Shaping a Minibinder Against a SocA-like Panacea Domain

The target was an antitoxin SocA-like Panacea domain-containing protein from Alphaproteobacteria, possibly represented here by a single domain.

Target sequence: MTTVSSQTVANAFISLAKQRNKMLTPMQVLKLVYLAHGWTLGYTGKPLIHDKIEAWKYGPVVPALYETIRAYRSAPIPYPVPAPPDEQLSDEQSDMIRRVYNTYENMDGIQLSNLTHQQNTPWDKIYNQGTGDWAGIPDTLIKEFYQKKVAANGEEA

The site spanned helices, strands and loops, mixing nonpolar surfaces with polar and charged groups. Against it lay a minibinder of 63 residues in four helices.

Starting binder sequence: MTEAELEKLPPELFMAIEAFLAKLEGKSKEEKQAAFQRLYEEMKNSKTQFAKDLLSIIREVLR

The binder's second helix ran past target Met27, Tyr58, Tyr66 and Arg73, while its third and fourth helices and their connecting loop faced the region around target Ile110, Asn114 and His117. All structures and effects described here were computed predictions, not measurements. Each candidate was made from, and compared with, the best design so far, called the baseline.

The first candidate carried M15W, in the second helix, where methionine rested against target Pro26, Met27, Leu30 and Tyr66. In simulations of the complex, the variant bound far more favorably than the starting design. Tryptophan kept those contacts and also reached target Arg70, Arg73 and Ser74, suggesting that its broad ring covered surface that methionine had left open. M15W entered the baseline.

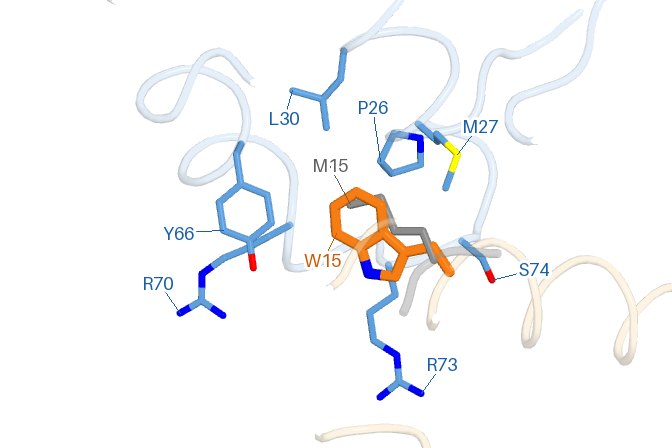
M15W, with the old side chain in gray, the new one in orange, and target residues including Met27, Tyr66 and Arg73 in blue. Dashes in these pictures mark polar contacts in a single prediction; a bond that most other predictions lack is treated as absent in the text.

Next came T48Q, in the loop before the fourth helix. Binder Thr48 hydrogen-bonded to target Asn114 and lay against both it and His117. Introducing glutamine brought a large decline in predicted binding. The longer side chain only grazed those residues, and some packing elsewhere was lost, although binder Trp15 gained a hydrogen bond to the backbone of target Arg73. Threonine probably held its polar group at a more suitable distance.

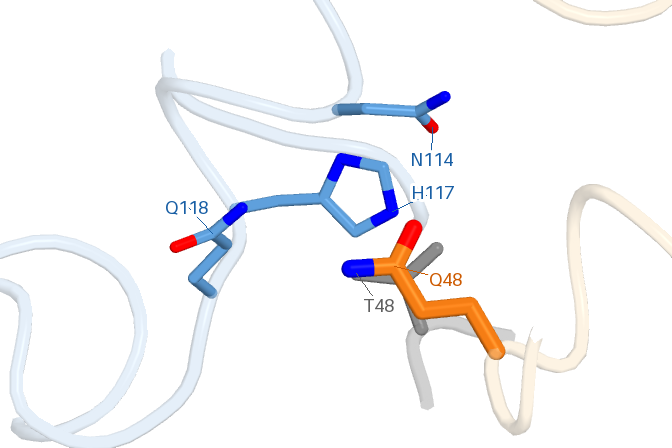
T48Q beside target Asn114, His117 and Gln118.

L54W replaced a fourth-helix leucine that touched target Ile110. The prediction was that it might render the binder less potent than the baseline. Tryptophan still met Ile110, but binder Met43 lost that residue and binder Phe50 lost target Ser113. The larger ring may have displaced its neighbors, at a cost that new contacts from binder Pro10 and Glu12 did not repay.

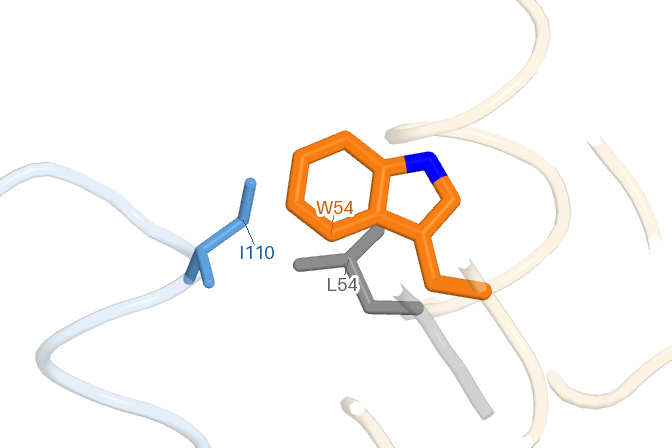
L54W beside target Ile110.

A16N altered a second-helix alanine that also lay against target Ile110. In the modelled complex, this variant bound far more favorably than the baseline. Asparagine contacted target Gly109 and Ile110 and formed hydrogen bonds to the Ile110 backbone and to Ser113. Binder Phe20 and Leu39 also gained contact with Ile110, and binder Lys23 formed a salt bridge with target Asp108, while a few contacts elsewhere lapsed. The small amide probably satisfied polar groups that a methyl could not. A16N was carried forward with M15W.

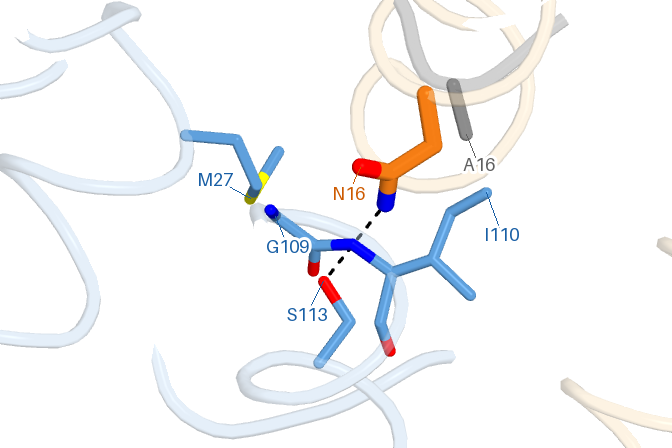
A16N among target Met27, Gly109, Ile110 and Ser113.

W15D returned to binder position 15, where tryptophan now touched target Pro26, Met27, Tyr66, Arg70 and Arg73. With aspartate came a steep decline in computed binding. Only the Met27 contact survived, and binder Glu18 lost its hold on target Ser74. Despite the nearby arginines, a short acid apparently could not substitute for a broad nonpolar surface.

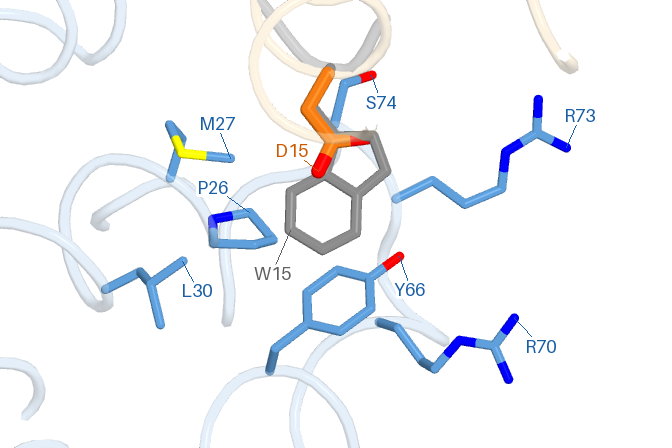
W15D with target residues including Pro26, Met27, Tyr66, Arg70 and Arg73.

F14Y added a hydroxyl to the neighboring binder phenylalanine, which leaned on target Arg73. The change was predicted to leave the binder about as potent as the baseline. Tyrosine made the same contact, so the shared ring seemed sufficient, and phenylalanine was retained.

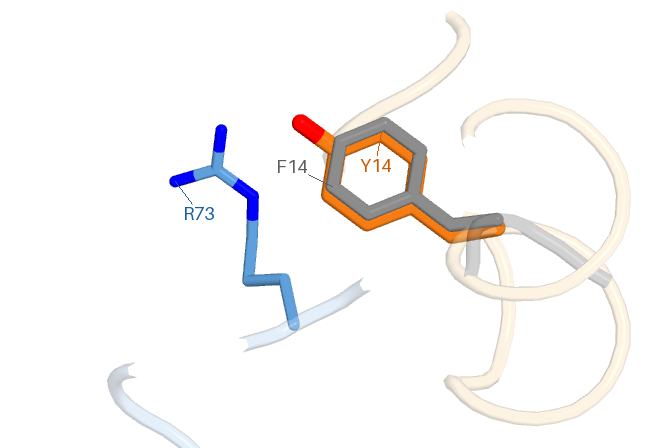
F14Y beside target Arg73.

T48Y revisited the binder's loop threonine, which hydrogen-bonded to target Asn114 and now touched His117 and Gln118. In simulations, the variant bound far less favorably than the baseline. Tyrosine lay along target His117, Gln118 and Gln119, but the hydrogen bonds to Asn114 from both this position and binder Ser46 disappeared. As with glutamine, the likely cost was the loss of a closely placed polar partner for Asn114.

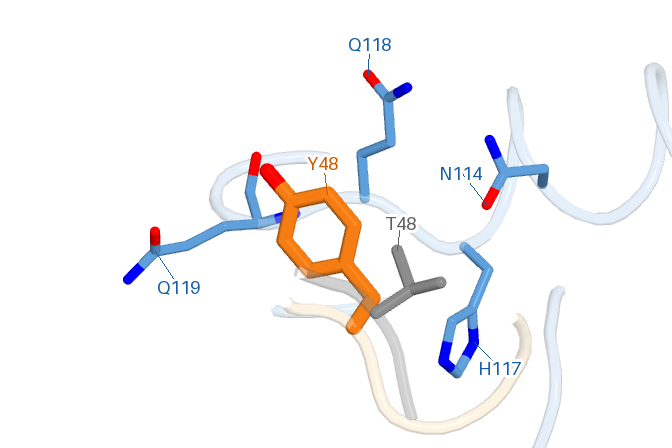
T48Y near target Asn114, His117, Gln118 and Gln119.

L13W enlarged a second-helix leucine that rested on target Tyr58. Introducing it produced a large drop in predicted binding. The variant could not be placed reliably on the target, so its contacts were unknown. The space beside Tyr58 may have been unsuited to a wide, rigid ring.

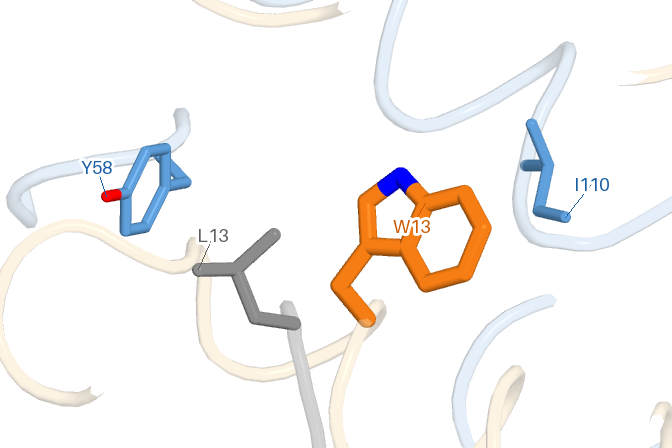
L13W laid onto the baseline pose, with target Tyr58 and Ile110.

F50G removed a fourth-helix side chain that touched target Tyr58, Ile110, Ser113, Asn114 and His117. This was expected to make the binder far less potent, and no dependable arrangement of the complex emerged. Glycine presumably left a gap among those residues, and its flexibility may also have weakened the helix.

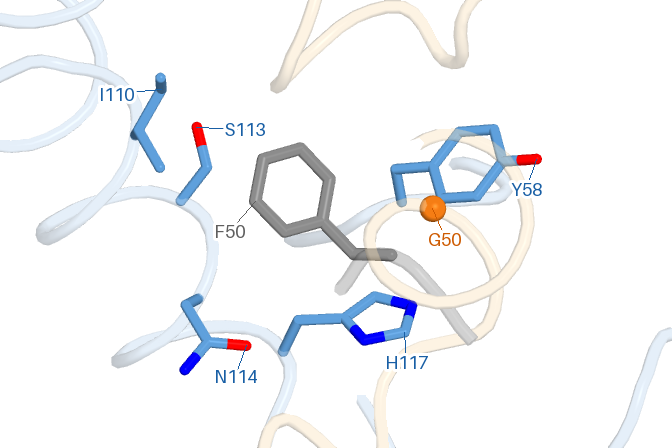
F50G laid onto the baseline pose, among target Tyr58, Ile110, Ser113, Asn114 and His117.

E18D shortened a second-helix glutamate that formed a salt bridge with target Arg73 and a hydrogen bond with Ser74. The simulated variant bound far less favorably than the baseline, and its position on the target was uncertain. Because aspartate preserves the charge, the loss may have reflected its shorter reach or its poorer fit in helices.

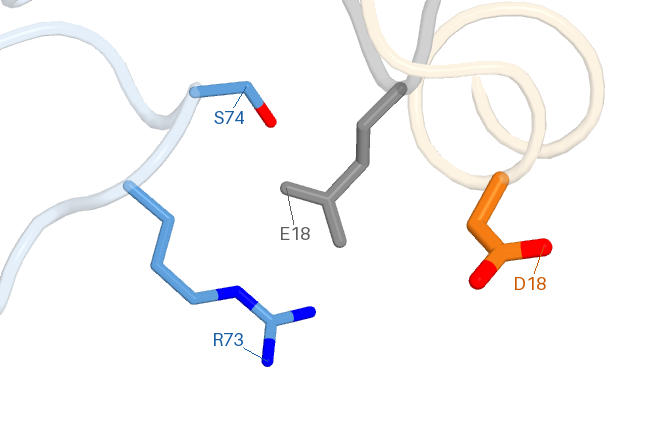
E18D superimposed on the baseline pose, beside target Arg73 and Ser74.

F50W put a larger ring where binder Phe50 sat among target Tyr58, Ile110, Ser113, Asn114 and His117. The result was a large decline in modelled binding. Tryptophan touched the same residues, but binder Ser46 and Thr48 lost their hydrogen bonds to Asn114, and Thr48 parted from target Gln118. The extra bulk probably disturbed the adjacent loop. Together with the glycine result, this suggested a space sized for phenylalanine.

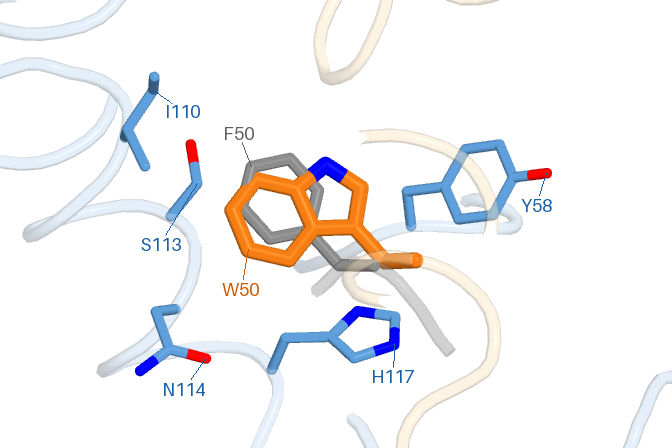
F50W among target Tyr58, Ile110, Ser113, Asn114 and His117.

E12R reversed the charge of a second-helix glutamate that touched target Met27 and Tyr58 and hydrogen-bonded to the Tyr58 backbone. Computation indicated that it might render the binder far less potent. No trustworthy placement was found, but arginine could not have accepted a hydrogen bond as glutamate does, and nearby target Lys31 may have repelled it.

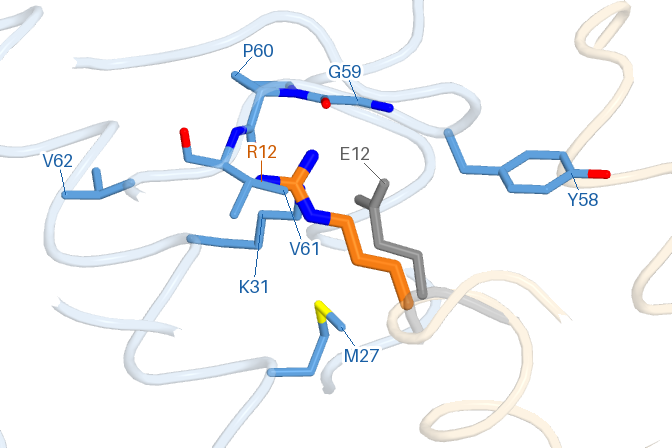
E12R laid onto the baseline pose, with target residues including Met27, Lys31 and Tyr58.

L13N put a polar amide in place of the binder leucine against target Tyr58. In simulations, this variant bound far less favorably than the baseline, with no well-defined binding geometry. Since asparagine is close to leucine in size, crowding alone seemed unlikely to explain this position's sensitivity. Nonpolar character probably mattered too.

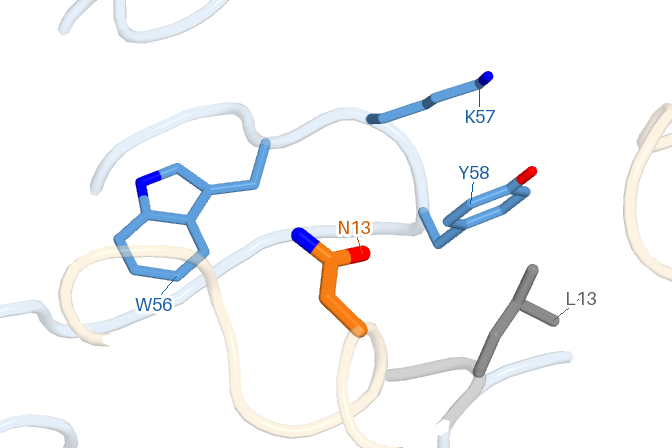
L13N superimposed on the baseline pose, beside target Trp56, Lys57 and Tyr58.

S46L replaced the binder's loop serine, a hydrogen-bond partner of target Asn114. Introducing leucine lowered predicted binding. It only brushed Asn114, and binder Leu39, Glu42 and Met43 lost packing against target Ile110, Gln111 and Asn114, respectively. The serine hydroxyl may have helped to keep the third helix seated.

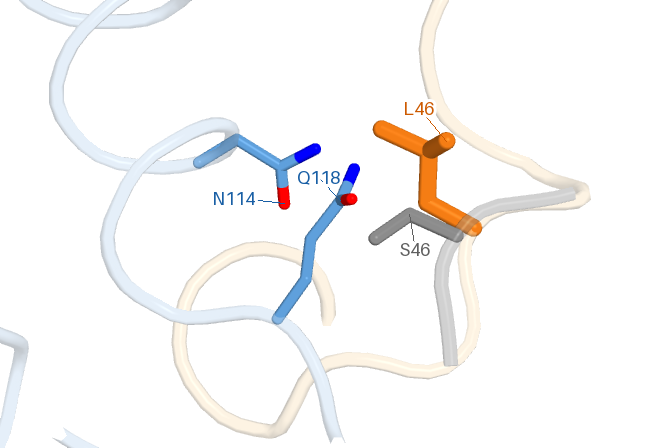
S46L near target Asn114 and Gln118.

L13R placed a long, charged side chain where binder Leu13 met target Tyr58. The change was predicted to make the binder far less potent, and the complex was too uncertain for contacts to be assigned. The results for tryptophan, asparagine and arginine were all consistent with a preference for a moderately sized nonpolar residue.

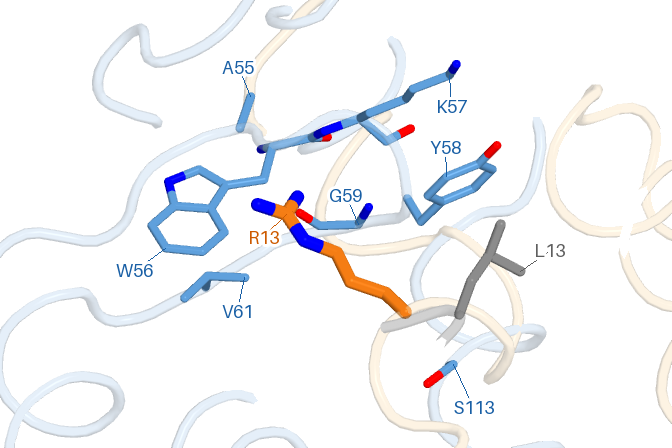
L13R laid onto the baseline pose, with target residues including Trp56, Lys57 and Tyr58.

E12Y substituted an aromatic ring for the binder glutamate that touched target Met27 and bonded to the Tyr58 backbone. In the modelled complex, the variant bound far less favorably than the baseline. Tyrosine reached target Met27, Leu30, Lys31, Val61 and Tyr66 but left Tyr58, while binder Asn16 traded contact with target Gly109 for Met27. The wider packing apparently could not replace glutamate's hydrogen bond and negative charge, a reading that also fitted E12R.

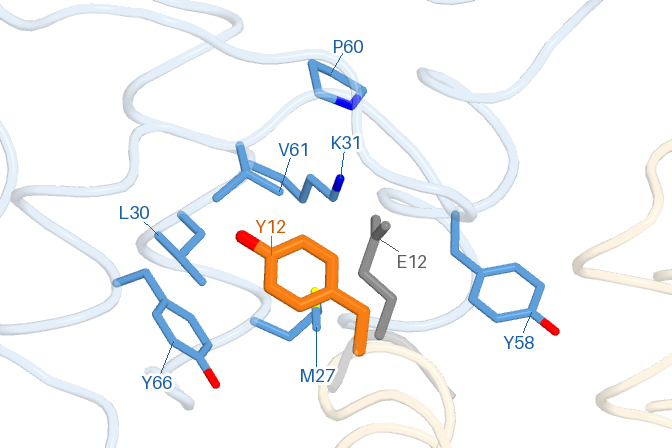
E12Y with target residues including Met27, Lys31, Tyr58 and Tyr66.

E3D shortened a first-helix glutamate that, in the baseline, only skimmed target Arg73. Introducing it gave essentially no shift in predicted binding. Aspartate made no persistent target contact, suggesting that this position contributed little, and the change was not kept.

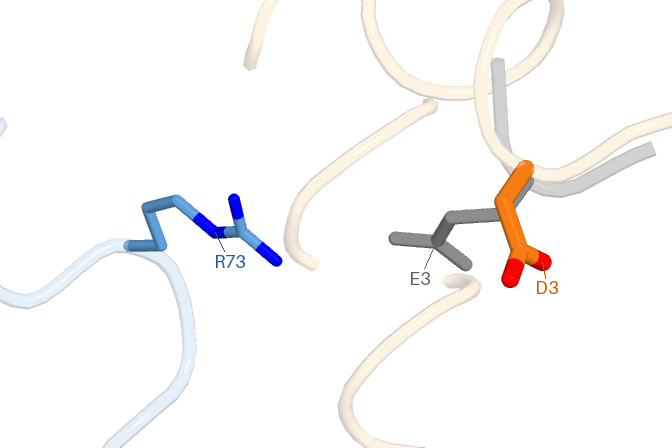
E3D with target Arg73.

The best design overall was M15W/A16N. It was predicted to bind far more favorably than the starting design, and its interface was modelled with confidence.

Final binder sequence: MTEAELEKLPPELFWNIEAFLAKLEGKSKEEKQAAFQRLYEEMKNSKTQFAKDLLSIIREVLR

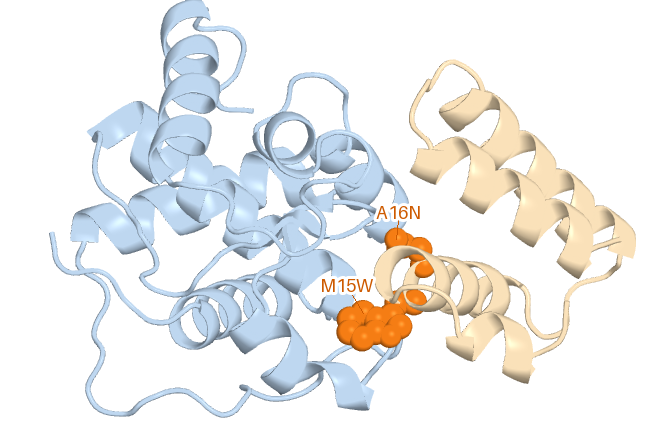
The final complex, with the target in pale blue, the binder in pale orange, and the M15W/A16N side chains as orange spheres.

For this target, the predictions favored a second helix with a broad aromatic residue at position 15, spanning target Met27, Tyr66 and Arg73, and a small amide at position 16, bonding to target Ser113 and the Ile110 backbone. On the same helix they favored leucine at 13 against target Tyr58, glutamate at 12 for the Tyr58 backbone, and glutamate at 18 for target Arg73 and Ser74. Binder position 14 accepted either aromatic residue tried, and position 3 either acid.

Across the rest of the site, the predictions favored binder Phe50 between target Tyr58 and His117, binder Leu54 against target Ile110, and the short hydroxyl side chains of binder Ser46 and Thr48 at target Asn114. They argued against extra bulk at positions 50 and 54, polar or oversized residues at 13, and removal of the rings at 15 and 50. Larger side chains were favored where they added contacts while preserving the surrounding hydrogen bonds, and disfavored where those bonds were given up.